Side-chain swaps in a minibinder against MoaE

The target is the molybdenum cofactor biosynthesis protein MoaE from Methanosarcinales, or possibly one domain of it.

Target sequence: MIEVTEDDFNVGKILNDAKHPDNGALVTFLGIVRDDGISGMEIESYTDLAVQELNTIEKEALERFNIRSLDVIHRTGTLSVGDNILLIVCGAPHRKDAFAACEYMIDELKKRVQVWKKELHKDGANGKWVGEET

Starting binder: DEELLDGLLEFMRRMAEKAGLPPDLPFIVEIDGEEAVLASIDDVLAYVRANGPRAVEIRAAGEGDEPVERWARNFQASLERLRRLLQ

Co-folded model of the target and the binder:
Amino acid sequence: MIEVTEDDFNVGKILNDAKHPDNGALVTFLGIVRDDGISGMEIESYTDLAVQELNTIEKEALERFNIRSLDVIHRTGTLSVGDNILLIVCGAPHRKDAFAACEYMIDELKKRVQVWKKELHKDGANGKWVGEET
Amino acid sequence: DEELLDGLLEFMRRMAEKAGLPPDLPFIVEIDGEEAVLASIDDVLAYVRANGPRAVEIRAAGEGDEPVERWARNFQASLERLRRLLQ
Repeated sequence: MIEVTEDDFNVGKILNDAKHPDNGALVTFLGIVRDDGISGMEIESYTDLAVQELNTIEKEALERFNIRSLDVIHRTGTLSVGDNILLIVCGAPHRKDAFAACEYMIDELKKRVQVWKKELHKDGANGKWVGEET
Repeated sequence: DEELLDGLLEFMRRMAEKAGLPPDLPFIVEIDGEEAVLASIDDVLAYVRANGPRAVEIRAAGEGDEPVERWARNFQASLERLRRLLQ
């Protein structure tokens, strides 16, 4: 399941739904908005292209690693410190493949999926839009 | 195919506006070794639309502030990704 959405997500529900009898391991990466002296972040992406890039990376991971599933949810919109940004859930028979595939997804996502970010500040002096690969 | 390109072009227009880029900012666009000097962001978008997602280089024609150069690099990168997806 690949999503790029403004909606928040329930991590616990997604993890439970990702369980499968053939898998001995789930590996999860949860990206959150960090307090680097900001109050939040605005995130924009061309959703259709981002989803197609994520689907391509998922297909690559399924071909390269002995995994059963790789779920990705990336948020867009206005987020506050502590909000979820990114969830990756990788299910595999064995933990080594699950960790390897999760790392591959993170690394490729940051290289290939374009996300624009703007830092928000409490005093109203907002940052500028910065295009970067996440 | 054309829907993905049109959506990318509209997204890039919106991001240029959000970044505060002047609409009449000149760019150099190179496609297959041929350069075009284009007088505005809208001219760049129209030129790319007419030529499709091909091997494209995009850069500021004059002084290039960081937001301008970053917009151009991201647009070029997005076109390259779209081109690869369509092959």

All structures and outcomes here are computed, so they reflect a model's predictions of binding rather than measurements.

The first mutant is Met15→Ile, in helix 1 of the binder, where the methionine lies against the target's Glu44, Trp116 and Trp129. By the model, it is less likely to bind than the starting design, which remains the baseline. Isoleucine keeps Glu44 and Trp116 but loses Trp129, while binder Met12 picks up Trp116. A shorter, branched side chain probably cannot span both tryptophans.

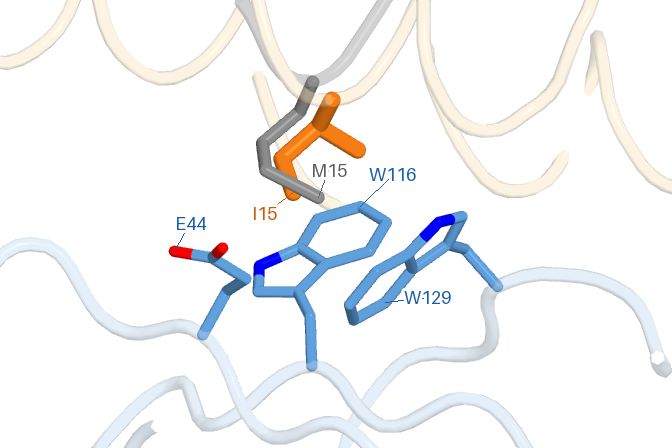
Met15→Ile near target Glu44, Trp116 and Trp129, with the old side chain in gray, the new one in orange and target residues in blue. In every panel, a dashed line is a polar contact in that particular model; the text counts only contacts that most of the models share.

Met15→Lys/Asn74→Ser changes the same methionine together with a helix 3 asparagine that rests on target Trp116. The pair is predicted to destabilize the complex severely, and the model finds no convincing way to dock it. Putting a charge among the tryptophans or shortening a neighbor of Trp116 could each be costly.

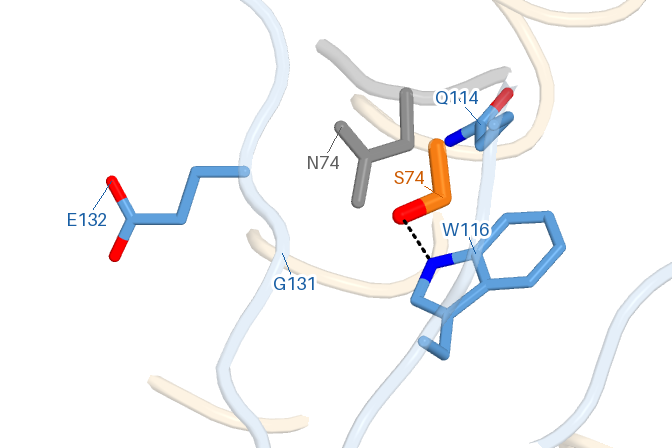
Asn74→Ser with target Gln114, Trp116, Gly131 and Glu132.

In Leu8→Tyr/Trp71→Glu, the helix 1 leucine starts out against target Tyr46 and the helix 3 tryptophan against target Trp116. This mutant is far less likely to bind, by the model, and has no reliable pose to inspect. Trading a large aromatic for a carboxylate seems a poor match for Trp116, though the bulkier tyrosine may contribute too.

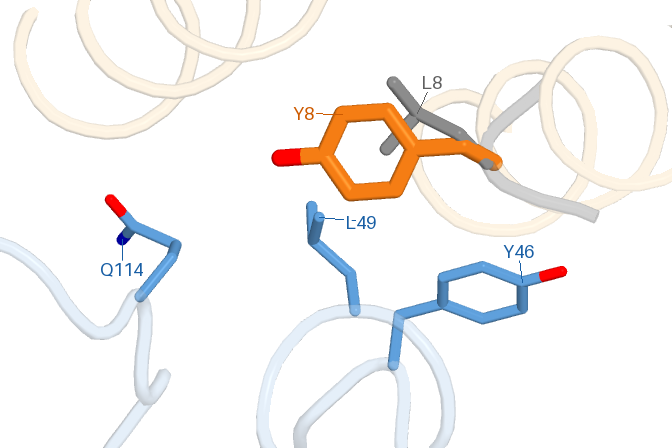
Leu8→Tyr with target Tyr46, Leu49 and Gln114.

Next comes Lys18→Tyr/Arg70→Gln. The lysine, in helix 1, forms a salt bridge with target Glu44 and lies along Trp129. The arginine, in helix 3, touches target Val130 and hydrogen-bonds to the backbone of Gly131. Predicted binding becomes much less likely, and again the binder's placement is uncertain. Tyrosine cannot replace the charge pairing with Glu44, which is one possible cause.

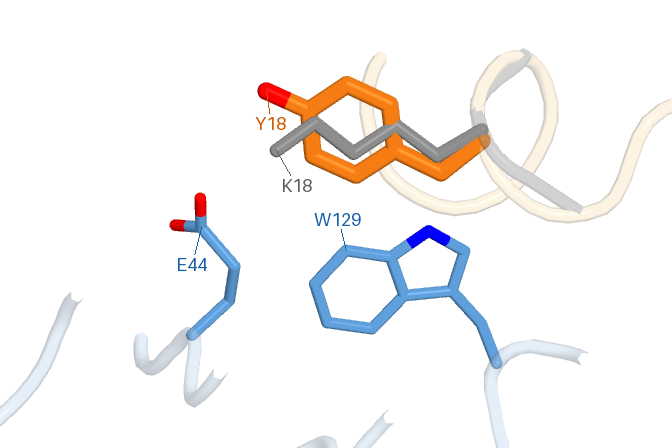
Lys18→Tyr, overlaid on the baseline pose, with target Glu44 and Trp129.

Asn74→His alters only the helix 3 asparagine that leans on target Trp116. The swap is predicted to stabilize the complex and becomes the baseline. Histidine hydrogen-bonds to Trp116 and packs against both it and Gln114, while binder Leu4 gains target Asp48. The imidazole likely suits this partly aromatic, partly polar spot because it offers both a flat face and hydrogen-bonding nitrogens.

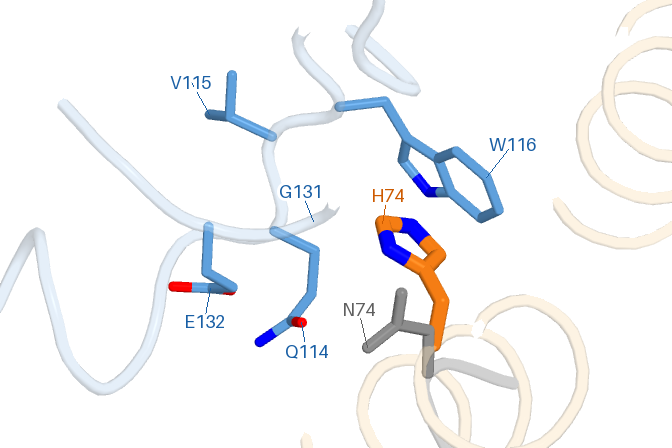
Asn74→His with target Gln114, Val115, Trp116, Gly131 and Glu132.

Arg14→Leu replaces a helix 1 arginine that is salt-bridged to target Glu44. The model makes this mutant far less likely to bind. Leucine finds no lasting partner, and on helix 3, binder Arg81 loses a salt bridge to target Glu53 and binder Leu85 its packing on that residue. The positive charge near Glu44 may help to seat the whole binder.

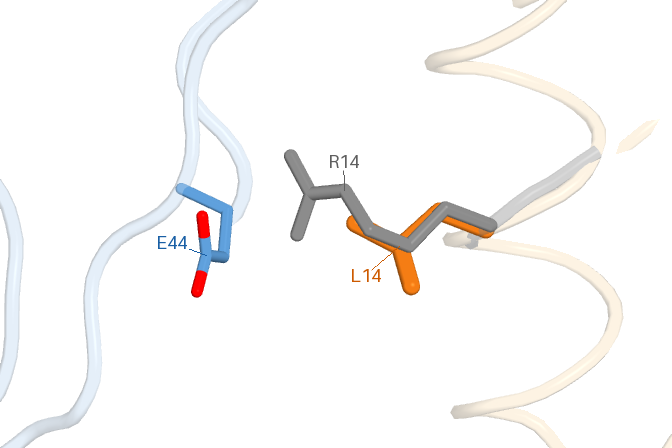
Arg14→Leu with target Glu44.

Pro67→Asp/Arg81→Ser involves two positions in helix 3. The proline has no regular contact with the target, while the arginine pairs with target Glu53 but also presses against the like-charged Arg112. The mutant is more likely to bind, by the model, and both swaps are carried forward. Ser81 hydrogen-bonds to Glu53 and touches Leu49, and binder Arg84 takes over the salt bridge, although it too is near Arg112. Asp67 only grazes target Trp129, which binder Arg70 now contacts. Less crowding of positive charge may help, but the swaps cannot be credited separately.

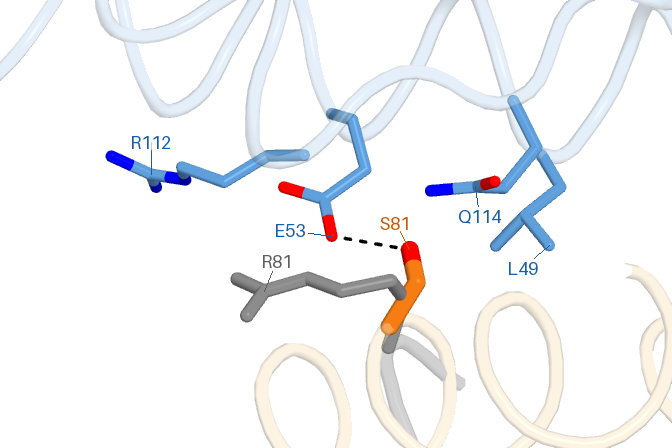
Arg81→Ser with target Leu49, Glu53, Arg112 and Gln114.

Back in helix 1, Phe11→Arg/Lys18→Met exchanges a ring lying over target Glu44, Ser45 and Tyr46, and a lysine that now bridges Glu42 and Glu44 and touches Trp129. Strong destabilization is predicted, with no trustworthy pose. This is another mutant without the charge of Lys18, but losing the ring at position 11 could matter as much.

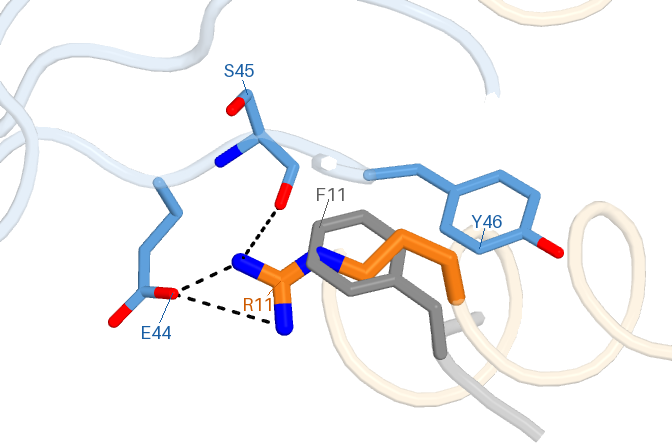
Phe11→Arg with target Glu44, Ser45 and Tyr46.

Phe11→His/Ala19→Met changes that same ring over target residues 44 to 46, along with a helix 1 alanine that makes no consistent contact. Together they are predicted to stabilize the complex, giving a new baseline. His11 stays on Ser45 and Tyr46, and Met19 reaches target Trp116 and Trp129. Binder Asp67 gains a salt bridge with target Lys128, while binder Lys18 lets go of Glu42 and binder Arg70 of Trp129. Added nonpolar packing on the tryptophans is an appealing explanation, though Met19 is not tested alone.

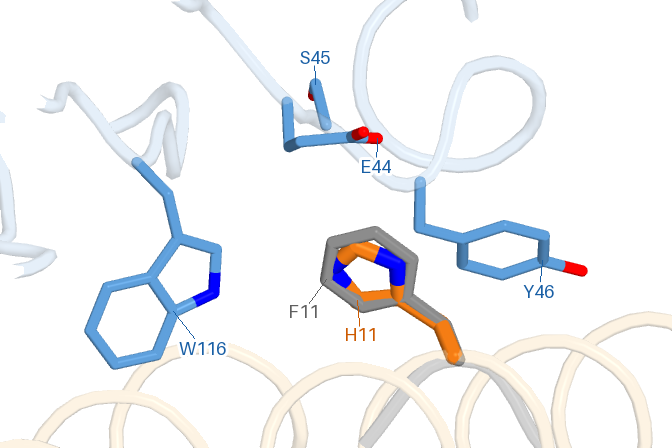
Phe11→His with target Glu44, Ser45, Tyr46 and Trp116.

With Leu8→Lys/Met12→Ile, helix 1 gives up a leucine on target Tyr46 and a methionine that just brushes Trp116. Binding is less likely in the model. Lys8 still touches Tyr46 and adds target Leu49, but Ile12 has no stable contact. Binder Leu4 loses its backbone hydrogen bond to Tyr46, and binder Ala77 comes off target Gln114. A charge may sit poorly on this largely nonpolar patch, or the shorter isoleucine may be responsible.

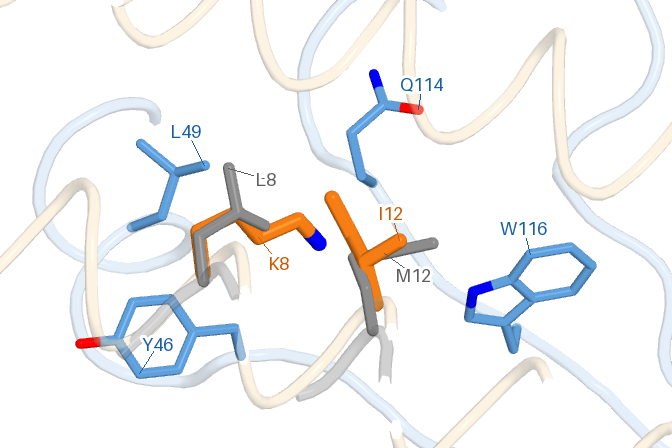
Leu8→Lys/Met12→Ile with target Tyr46, Leu49, Gln114 and Trp116.

Ser78→Val concerns a helix 3 serine in marginal contact with target Leu49 and Gln114. It is predicted to destabilize the complex, even though valine packs on both residues. Binder Leu4 loses target Asp48, so the branched side chain may shift the binder, but the contacts give no clear explanation.

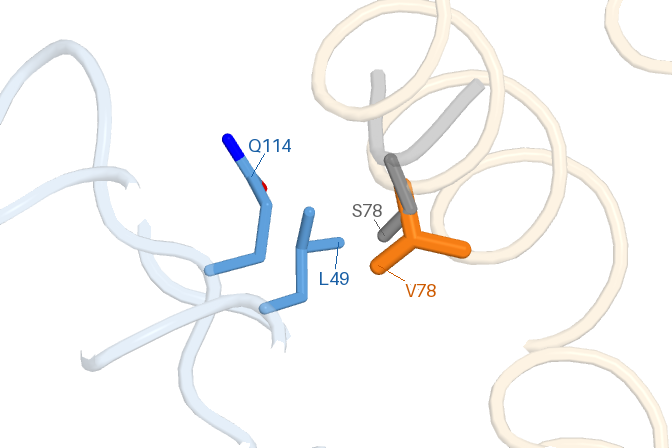
Ser78→Val with target Leu49 and Gln114.

Leu45→Ser lies in binder helix 2, where the leucine does not engage the target. Predicted binding is essentially unchanged, and the baseline stays. The serine makes no persistent contact either, as expected for a position away from the interface.

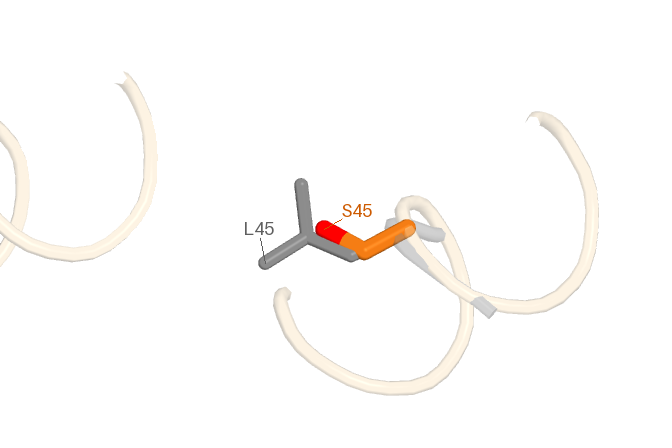
Leu45→Ser, with no target residue close enough to be drawn.

Arg70→Ala trims the helix 3 arginine that rests on target Val130. The model finds this mutant about as likely to bind as the baseline, and it is not adopted. Alanine merely skims target Trp116, which suggests that the arginine's charge and its contact with Val130 add little here.

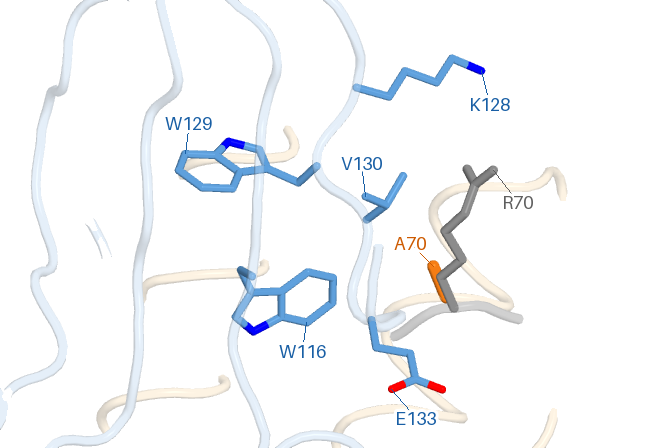
Arg70→Ala with target Trp116, Lys128, Trp129, Val130 and Glu133.

His11→Gln/Arg70→Lys replaces the histidine on target Ser45 and Tyr46 and the arginine on target Val130. A large destabilization is predicted. Lys70 keeps Val130, whereas Gln11 holds Tyr46 but loses Ser45. Since position 70 tolerates alanine, suspicion falls on the missing ring at 11, which would also fit the earlier mutant with arginine there.

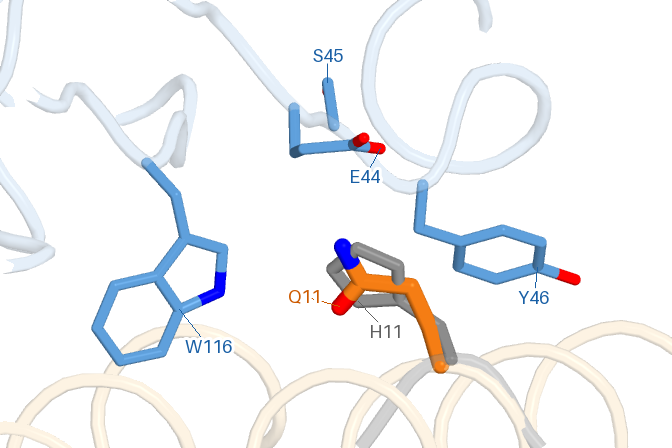
His11→Gln with target Glu44, Ser45, Tyr46 and Trp116.

Arg70→Phe/Ser81→Ala again changes the arginine on target Val130, now with the serine that hydrogen-bonds to target Glu53. Predicted stability stays about level, so the baseline is retained. Phe70 spreads over target Trp116, Trp129, Val130 and Gly131, while Ala81 touches Glu53 without the hydrogen bond. Binder His11 and Met12 also engage Trp116, and binder Lys18 regains target Glu42. These gains may offset the lost bond, or neither swap may matter much.

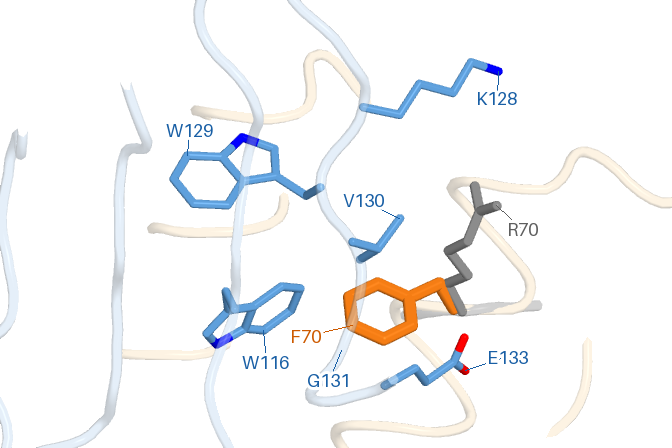
Arg70→Phe with target Trp116, Lys128, Trp129, Val130, Gly131 and Glu133.

In Met15→Arg/His74→Asn, the methionine starts on target Glu44, Trp116 and Trp129, and the histidine lies along Gln114, Val115 and Trp116. The mutant is much less likely to bind, by the model. Arg15 reaches both tryptophans and salt-bridges Glu44, but Asn74 retains only Trp116. Binder Asp67 loses target Lys128 and binder Ser81 its packing on Glu53, although binder Lys18 gains Glu42. Undoing the favorable histidine probably explains some of the drop, and a charge at 15 may add to it.

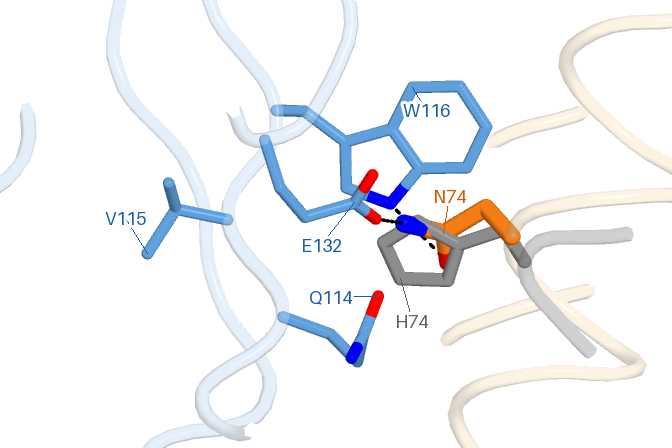
His74→Asn with target Gln114, Val115, Trp116 and Glu132.

Gly7→Arg/Arg70→Gln takes a helix 1 glycine at the very edge of target Tyr46, plus the arginine on target Val130. The model predicts a sharply destabilized complex. Gln70 keeps Val130 and hydrogen-bonds to the backbone of Gly131. Arg7 settles on Tyr46, while binder Leu4 stops packing against Tyr46 and Asp48. The large arginine plausibly displaces the start of helix 1, but glutamine cannot be cleared, since the other mutant carrying it also fares badly.

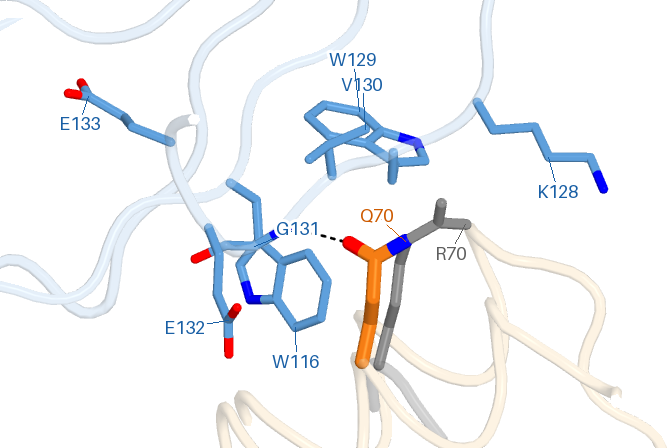
Arg70→Gln with target Trp116, Lys128, Trp129, Val130, Gly131, Glu132 and Glu133.

Leu4→Ile/Ser78→Lys pairs the helix 1 leucine, which touches target Tyr46 and Asp48 and hydrogen-bonds to Tyr46 through its backbone, with the serine that skirts Leu49 and Gln114. The predicted likelihood of binding hardly moves, and neither swap is kept. Ile4 preserves the backbone bond but packs on Leu49 instead. Lys78 touches Leu49, salt-bridges target Glu53 and bonds to the Gln114 backbone. Binder His11 and His74 gain hydrogen bonds, while binder Arg84 loses Glu53 and binder Ala77 loses Gln114. The contacts seem to be traded for no net benefit.

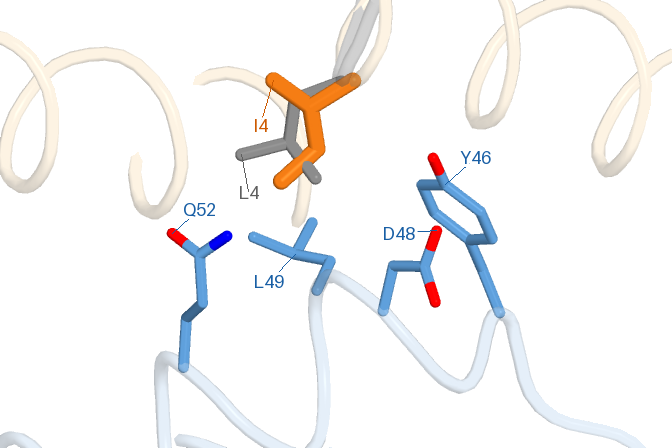
Leu4→Ile with target Tyr46, Asp48, Leu49 and Gln52.

The best design overall is the baseline carrying Phe11→His/Ala19→Met/Pro67→Asp/Asn74→His/Arg81→Ser. By the model, it is far more likely to bind than the starting design, and its interface is predicted with confidence.

Final binder: DEELLDGLLEHMRRMAEKMGLPPDLPFIVEIDGEEAVLASIDDVLAYVRANGPRAVEIRAAGEGDEDVERWARHFQASLESLRRLLQ

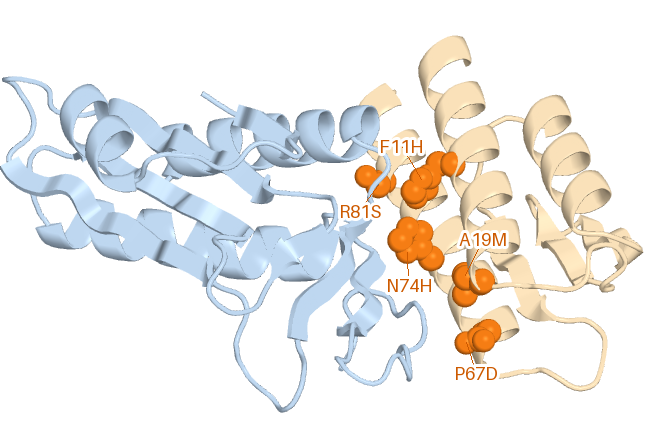
The final complex, with the target in pale blue, the binder in pale orange and side chains that differ from the start as orange spheres.

The predictions favor a binder that uses helices 1 and 3 to cover the target's Trp116 and Trp129, with flexible nonpolar methionines at binder positions 15 and 19 and a histidine at 74 that both packs and hydrogen-bonds. Around target Tyr46, they favor an aliphatic residue at binder position 4 with its backbone hydrogen bond intact, glycine at 7, leucine at 8 and a ring at 11, though this evidence comes from paired swaps. Target Glu44 appears to want positive charge nearby, most clearly from binder Arg14, even though that residue makes no steady contact in the final model, and probably from Lys18 too. At the edges, the favored design sets Asp67 against target Lys128, and a small residue at 81 with Arg84 against target Glu53.

The predictions argue against branched side chains at binder positions 15 and 78 and against removing the charge at 14. Less certainly, they disfavor charged residues at 7, 8, 11, 15 and 71. Position 70 accepts alanine or phenylalanine with no predicted gain, a reminder that a larger footprint alone need not make a design more likely to bind.